Substitutions in a minibinder against PagP

The target is the lipid A palmitoyltransferase PagP from Pandoraea: MTSLRIAFALASLTPLVAHANDAPGVISTWTGAIADEFREIATEGASELYVPLHTHHLRFAYTSEKIAQYNENPWGLGYGRVLSDGKNGSRMLYAMAFKDSHNDWSPMAGYGRIWNVANAGPVRFGLGYTVFLMSRSDTLGGVPFPAALPLAEAGLGRAAVATAYVPGGKGNGNVLFIFGRYTFGKPG

The starting binder has 64 residues: MSLDDMILAAIYYRIWQNIKENATPEKGEKAKALFDEFMELVENGDDDQDKPEAIYLKFMKVMF

Folding the sequences together gives this model.
């Protein structure tokens, strides 16, 4: 039986791979490299949980009245596989479902990459990005859409507090999604 | 208390809070038992990476 982590990673990208198989050789080489990387993460990576902790609406972009209408402590839970590059950081494949700031469920699945950029003793600091597909009830009638967000984190051992920044303007976006990461098993 | 203990405590609190808010009593007991299995893996340092995956899938099936 194909492990769920492999099936999950493949399901997230099946439409891209199917389309690429009909394309010129450069495109098929590129999709082969992506598939190899996802397979490496899914087979060699450690299990990790992702837990939403807080969604912070930046106060320069929102009135206090509008913020009071949002749930800044949404619920969700994510799971993924993370492959550590030692001191260089990590790569991850993940899925998550959470309630957004309007209390609607938002499923998502994606890829993340974080580079370690500094240390303060045993505490590591990282910067990176995630690319993902997400479905929101208020967007495209629930049709999944792709997105990319920058990431930052501070971590120690198996645990980190991370944030994704959602850019935007007045009254939309400009939100910090803050979540916890916990890695199971032996550190890499 | 170390930083990683604080992060784990925050994770535990958030998961527990969401079980209370989003589960019937029957589902809540199942979800709590599954979360206790997560914490057992943490406590024992078990490095079988298929166990957390299996527990996560069961947990989400209970909660959805």
């Amino acid at each position: 039986m194909t492990s769920l982590r492999i099936a999950f990673a493949l399901a997230s990208l099946t439409p891209l791979v199917a389309h690429a198989n009909d394309a010129p050789g450069v495109i098929s080489t590129w999709t082969g490299a992506i598939a190899d990387e996802f397979r490496e993460i899914a087979t060699e990576g450690a299990s990790e949980l992702y837990v939403p902790l807080h969604t912070h609406h930046l106060r320069f972009a929102y009135t206090s009245e509008k913020i009071a209408q949002y749930n800044e402590n949404p619920w969700g839970l994510g799971y993924g596989r993370v492959l550590s590059d030692g001191k260089n950081g990590s790569r991850m494949l993940y899925a998550m479902a959470f309630k957004d700031s309007h209390n609607d469920w938002s499923p998502m699945a994606g890829y993340g990459r974080i580079w370690n950029v500094a240390n303060a003793g045993p505490v590591r600091f990282g910067l990176g990005y995630t690319v993902f597909l997400m479905s929101r009830s208020d967007t495209l009638g629930g049709v999944p859409f792709p997105a990319a967000l920058p990431l930052a984190e501070a971590g120690l051992g198996r645990a980190a507090v991370a944030t994704a920044y959602v850019p935007g303007g007045k009254g939309n976006g400009n939100v910090l999604f803050i979540f916890g990461r916990y890695t199971f098993g032996k550190p890499g | 208390m170390s930083l990683d203990d604080m992060i784990l405590a925050a994770i535990y609190y958030r998961i527990w809070q969401n079980i209370k808010e989003n589960a019937t009593p029957e589902k809540g007991e199942k979800a709590k038992a599954l979360f206790d299995e997560f914490m057992e893996l943490v406590e024992n340092g078990d490095d079988d990476q298929d166990k957390p995956e299996a527990i996560y899938l069961k947990f989400m099936k209970v909660m959805f």

The site lies mostly on PagP's strands. It is largely hydrophobic, including Leu49, Val51, Trp75, Leu77, Tyr79, Tyr182 and Phe184, with a polar patch at Arg5, Ser47 and Arg81. All three binder helices contact it.

Every structure and binding effect described here is computed, not measured. Each mutant is built on and compared with the template, meaning the best binder so far.

What does I7L do, given that binder Ile7 rests against target Ala159, Ala160 and Val161?

Prediction: Binding is expected to stay about the same, so the template stands. Leucine reaches the same residues, suggesting that either side chain suits this hydrophobic patch.

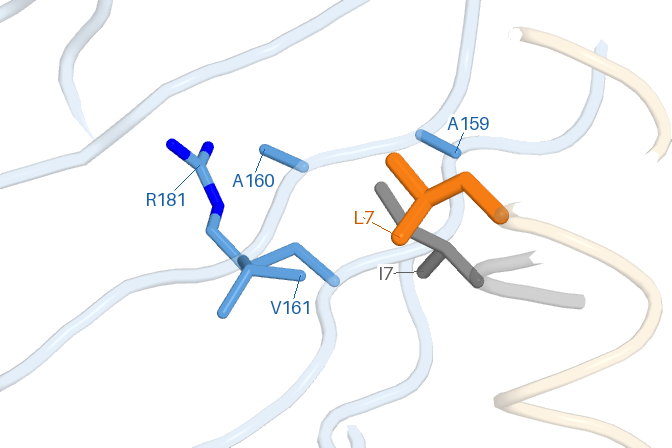
I7L, with the old side chain gray, the new one orange, and target Ala159, Ala160 and Val161 blue. Here and below, any dashes link polar atoms that lie close in one sampled model; a bond that most other predictions lack is treated as absent in the text.

Binder Phe38 contacts target Leu49 and Phe184, while binder Phe59 contacts target Trp75 and Leu77. What follows from F38V+F59S?

Prediction: The pair is predicted to impair binding severely, and the binder can no longer be placed reliably. Lost aromatic packing is a likely cause, though the two effects cannot be separated.

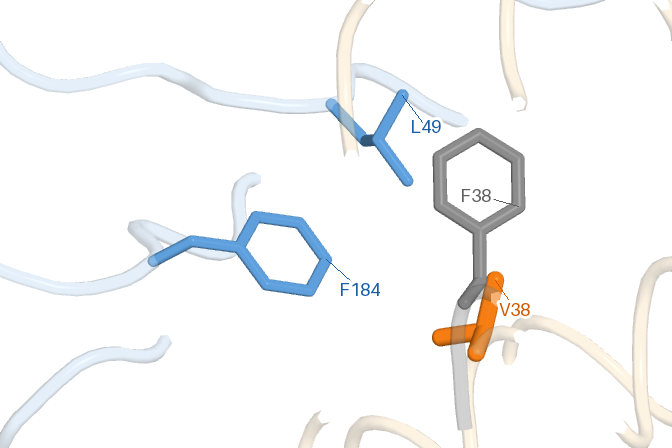
F38V beside target Leu49 and Phe184.

Binder Leu3 touches target Val123 and Leu156. Binder Glu53 hydrogen-bonds to the backbone of target Arg5 and forms a salt bridge with target Arg81. How does L3Y+E53D fare?

Prediction: This mutant is predicted to impair binding. Asp53 keeps the salt bridge and bonds to target Ser47 and Tyr79 instead of Arg5, while Tyr3 loses target Val123. Either the shorter acid or the bulkier ring may fit less well.

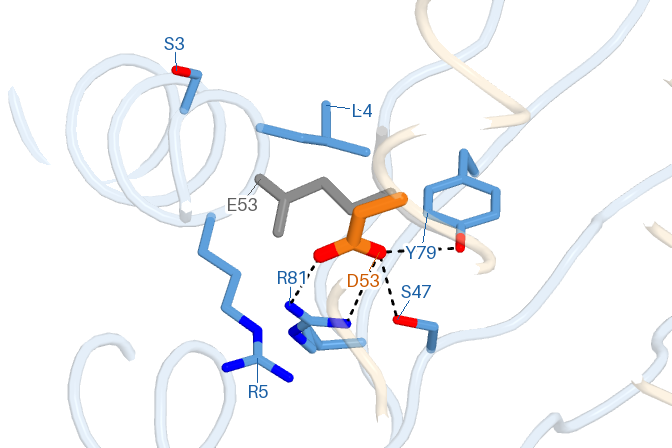
E53D among target Arg5, Ser47, Tyr79 and Arg81.

What about D4N+P52F, where binder Asp4 touches target Leu156, and binder Pro52, in helix 3, touches target Ser47 and Phe184?

Prediction: Together they are predicted to improve binding greatly, and this becomes the template. Phe52 lies against target Tyr79 and Phe184, whereas Asn4 only grazes target Arg158 and Tyr182. Aromatic packing and removal of a helical proline are plausible reasons, but neither substitution is tested alone.

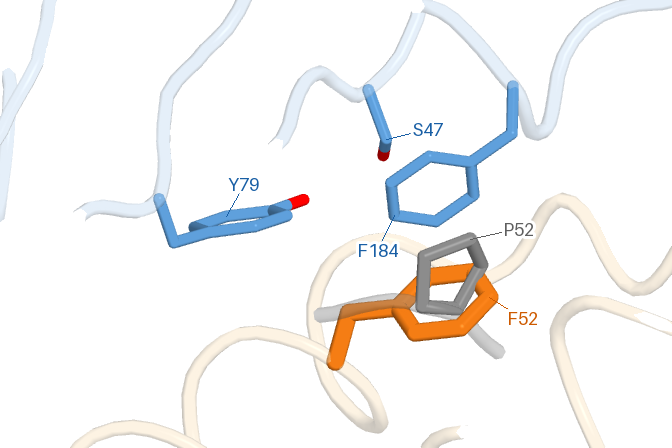
P52F with target Ser47, Tyr79 and Phe184.

Binder Ala23, in a loop, has no lasting target contact, and binder Met60 touches target Ala97. What does A23M+M60L do?

Prediction: It is predicted to impair binding sharply. Met23 reaches target Trp75, while Leu60 only brushes target Ala97. These modest changes do not explain so large a loss.

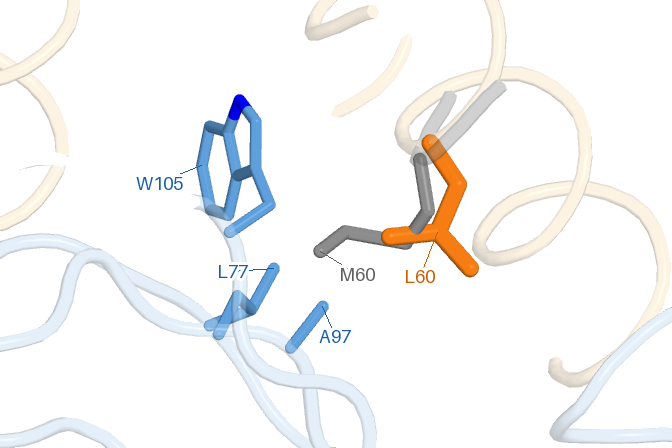
M60L near target Leu77, Ala97 and Trp105.

Binder Tyr56 lies over target Leu77, Gly78 and Tyr79, hydrogen-bonding to the Leu77 backbone. The binder's terminal Phe64 meets target Trp75, Ala97, Phe98 and Trp105. How does Y56M+F64M compare?

Prediction: Binding is predicted to be greatly impaired. Met56 loses the hydrogen bond and target Gly78, and Met64 retains only target Trp105. Flexible chains probably cover this surface less well than broad rings.

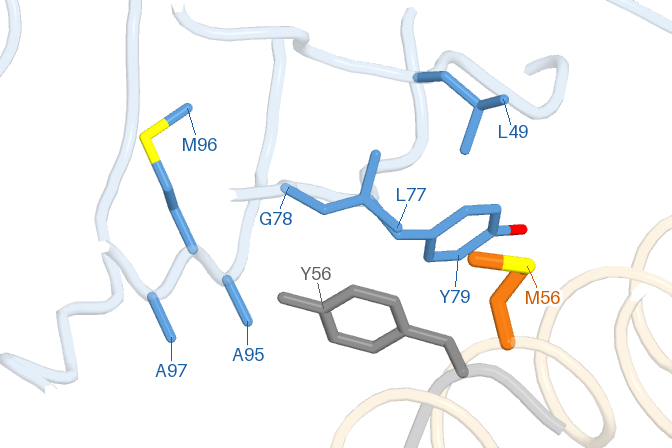
Y56M with target Leu77, Gly78 and Tyr79.

What happens with F38V+F64G, when Phe64 has those same partners and binder Phe38 contacts target Leu49, Tyr79 and Phe184?

Prediction: These substitutions are predicted to impair binding severely, leaving no dependable model of the complex. Removing large hydrophobic side chains is again the likely reason.

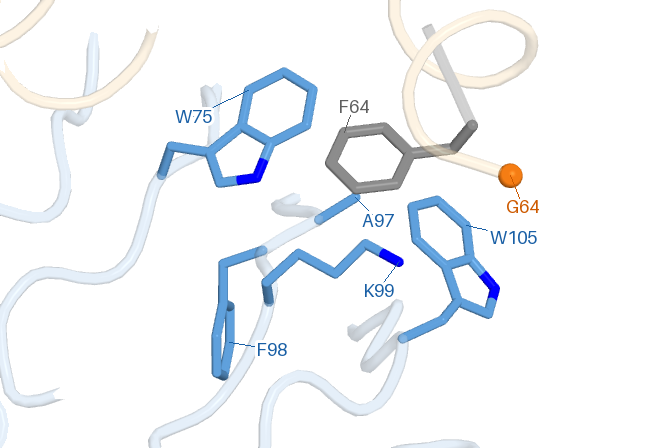
F64G near target Trp75, Ala97, Phe98 and Trp105.

Binder Leu8 touches target Tyr182, and binder Phe35, in helix 2, touches target Leu77. What is the effect of L8I+F35V?

Prediction: The pair is predicted to improve binding and is carried forward. Ile8 keeps target Tyr182, and Val35 has no persistent partner. The binder shifts, bringing its Leu3 against target Val123, Ala154 and Gly155, so the gain may come from how the whole binder sits.

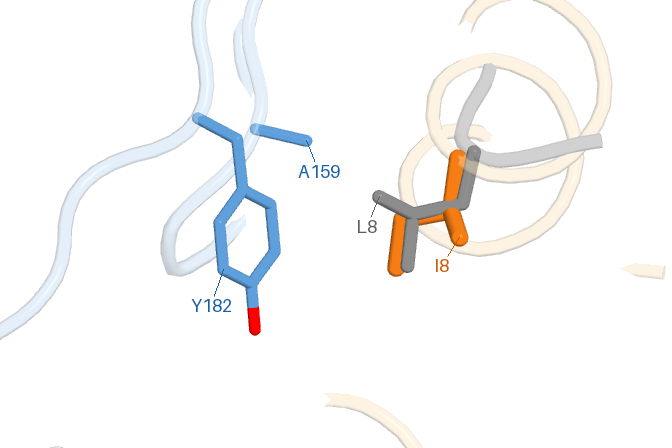
L8I near target Ala159 and Tyr182, with the old binder overlaid on the new pose.

Binder Asn18 touches and hydrogen-bonds to target Trp75, while binder Met60 now just grazes target Leu77. How does N18S+M60L fare?

Prediction: It is predicted to impair binding. Ser18 still touches target Trp75 but loses the hydrogen bond, and Leu60 remains peripheral. The lost bond may matter, but M60L could also account for the result.

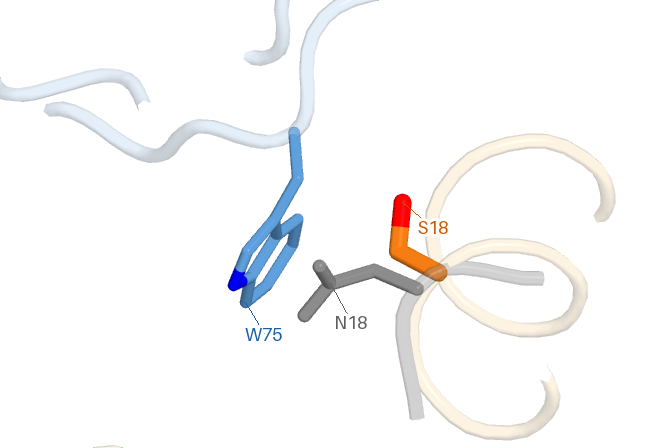
N18S beside target Trp75.

Binder Arg14, in helix 1, hydrogen-bonds to the target backbone at Pro52, Asn73 and Pro74 and leans on target Leu53. What does R14Y do?

Prediction: This single substitution is predicted to impair binding greatly. Tyr14 bonds to the target backbone at Pro52 and Gly76 and touches target Val51 and Trp75. The binder moves, and its Leu3 loses the recently gained contacts. A hydroxyl probably cannot replace arginine's spread of hydrogen-bond donors.

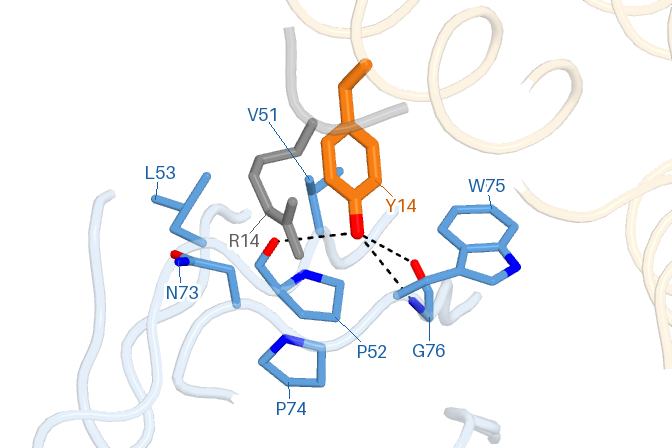
R14Y among target Pro52, Asn73, Pro74, Trp75 and Gly76.

With binder Met60 only skimming target Leu77, what comes of M60W?

Prediction: Little change in binding is predicted, and the template keeps methionine. Tryptophan makes only glancing contact with target Leu77 and Ala97, so its extra surface apparently goes unused.

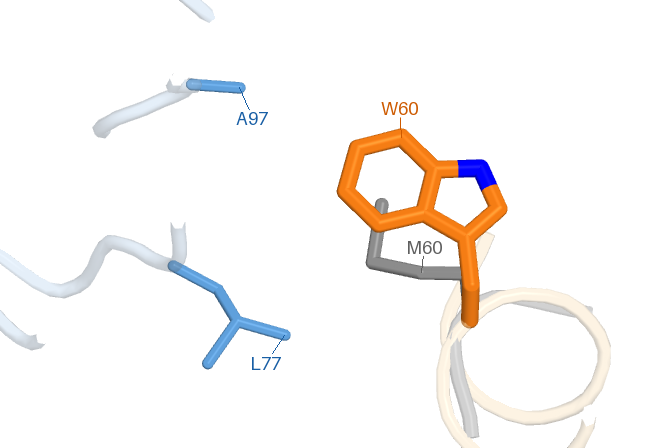
M60W near target Leu77 and Ala97.

Binder Arg14 holds the target backbone as before, and its neighbor Ile15 touches target Val51 and Trp75. What about R14L+I15V?

Prediction: The combination is predicted to impair binding severely, and no trustworthy placement emerges. Leucine's side chain cannot donate hydrogen bonds, a likely cause, although the smaller valine may contribute.

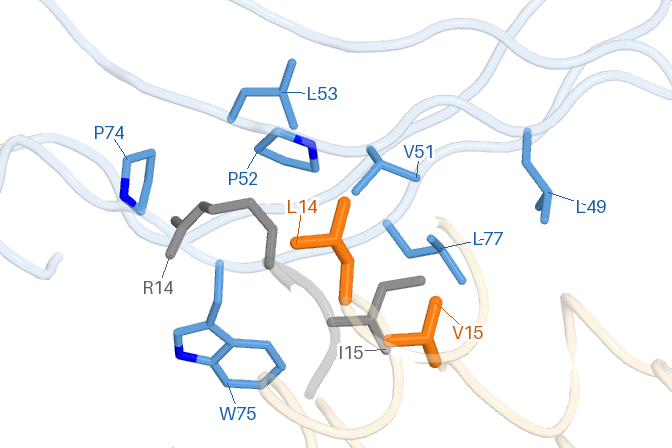
R14L+I15V with target Val51, Pro52, Pro74 and Trp75.

Binder Gln49 contacts target Ala46, Ser47 and Phe184 and hydrogen-bonds to the Ser47 backbone. How does Q49E compare?

Prediction: Glutamate is predicted to improve binding and enters the template. It keeps those contacts and adds a salt bridge to target Arg81, a hydrogen bond to the target Ser47 side chain, and packing against target Arg5 and Gly185. A negative charge of nearly unchanged shape seems to complement this basic patch.

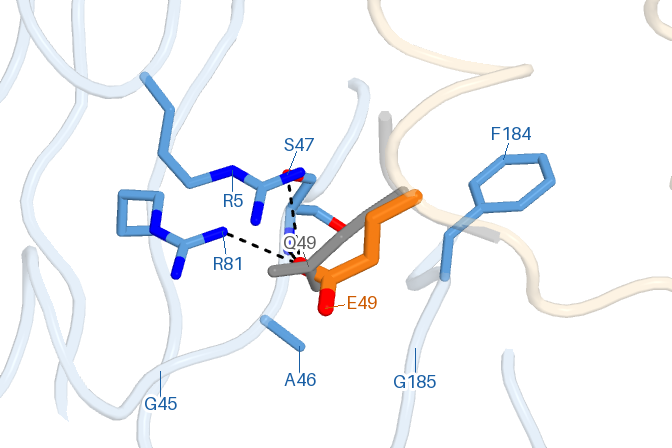
Q49E among target Arg5, Ser47, Arg81 and Phe184.

Binder Ile8 rests on target Tyr182, and binder Arg14 now bonds to the target backbone at Asn73 and Pro74. What follows from I8L+R14Y?

Prediction: Binding is predicted to be strongly impaired. Leu8 keeps target Tyr182, but Tyr14 again bonds to target Pro52 and Gly76, and binder Leu3 loses contacts as the pose changes. The resemblance to R14Y alone points to tyrosine as the main cause.

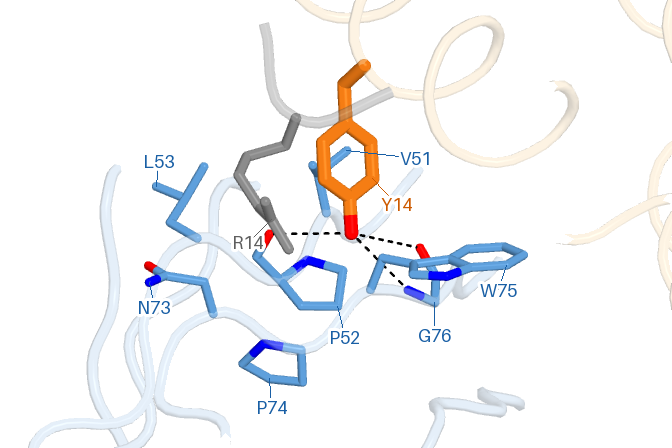
R14Y with target Val51, Pro52, Asn73, Pro74 and Gly76.

What does L57K+M60L do, where binder Leu57 touches target Leu4 and binder Met60 brushes target Leu77?

Prediction: This mutant is predicted to impair binding. Lys57 finds no stable partner, and Leu60 stays marginal. Lysine may suit the hydrophobic contact poorly, but its effect is not isolated.

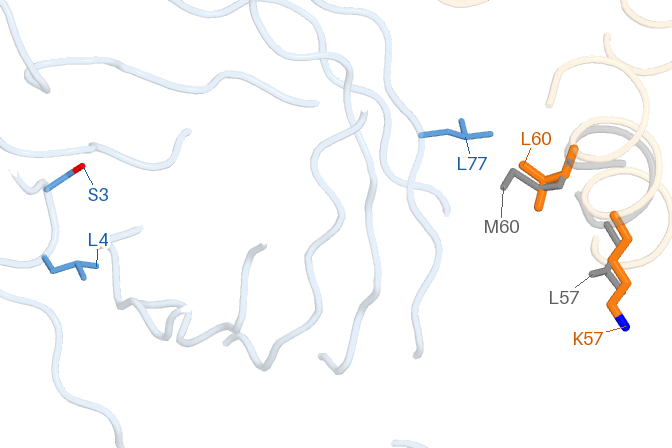
L57K+M60L near target Ser3, Leu4 and Leu77.

And what does M60L do by itself, starting from that same light contact with target Leu77?

Prediction: Leucine alone is predicted to impair binding, so it may have contributed to the earlier losses that included it. Its own contact is essentially unchanged and does not explain the result. Elsewhere, binder Leu41 loses target Phe184, and binder Asp47 loses its bonds to target Arg158 and Gly185, suggesting an indirect effect.

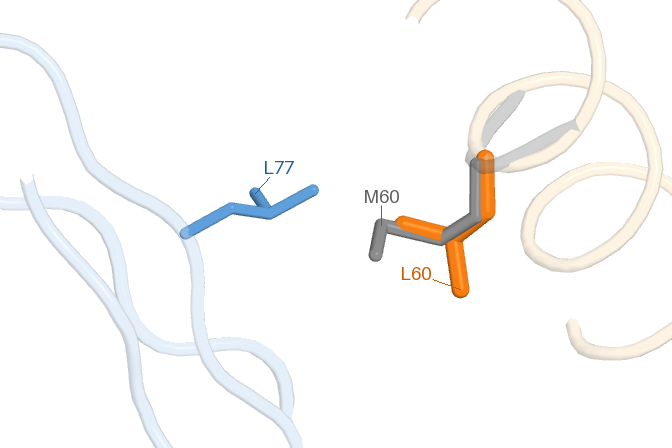
M60L beside target Leu77.

The best design carries D4N+L8I+F35V+Q49E+P52F, which together are predicted to improve binding greatly over the start: MSLNDMIIAAIYYRIWQNIKENATPEKGEKAKALVDEFMELVENGDDDEDKFEAIYLKFMKVMF

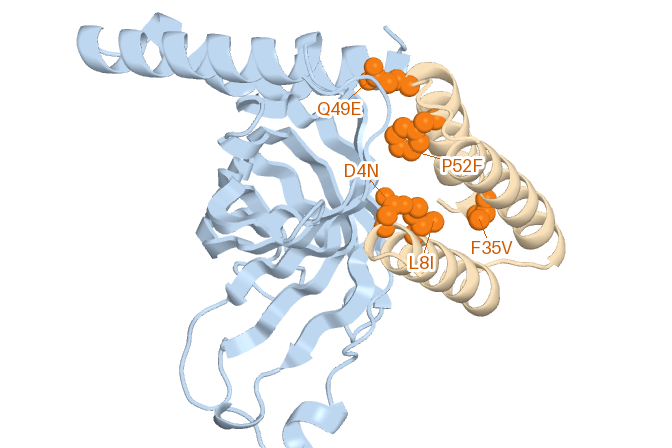
The final complex, with the target pale blue, the binder pale orange, and side chains that differ from the start as orange spheres.

The predictions favor a broad hydrophobic face with well-placed polar anchors. In binder helix 1, aliphatic residues at 3, 7, 8, 11 and 15 cover the target, Arg14 donates hydrogen bonds to its backbone, and Asn18 bonds to target Trp75. Aromatic residues at binder positions 38, 52, 56, 59 and 64 cover target Leu49, Trp75, Leu77, Tyr79, Trp105 and Phe184, although the evidence for these rings, as for Asn4, Ile8 and Val35, comes from paired substitutions. Facing target Arg5 and Arg81, the predictions favor glutamate at binder position 49, alongside Asp50 and Glu53. They tolerate leucine at 7 and tryptophan at 60, and they disfavor replacing Arg14, stripping away the interface rings or putting leucine at 60.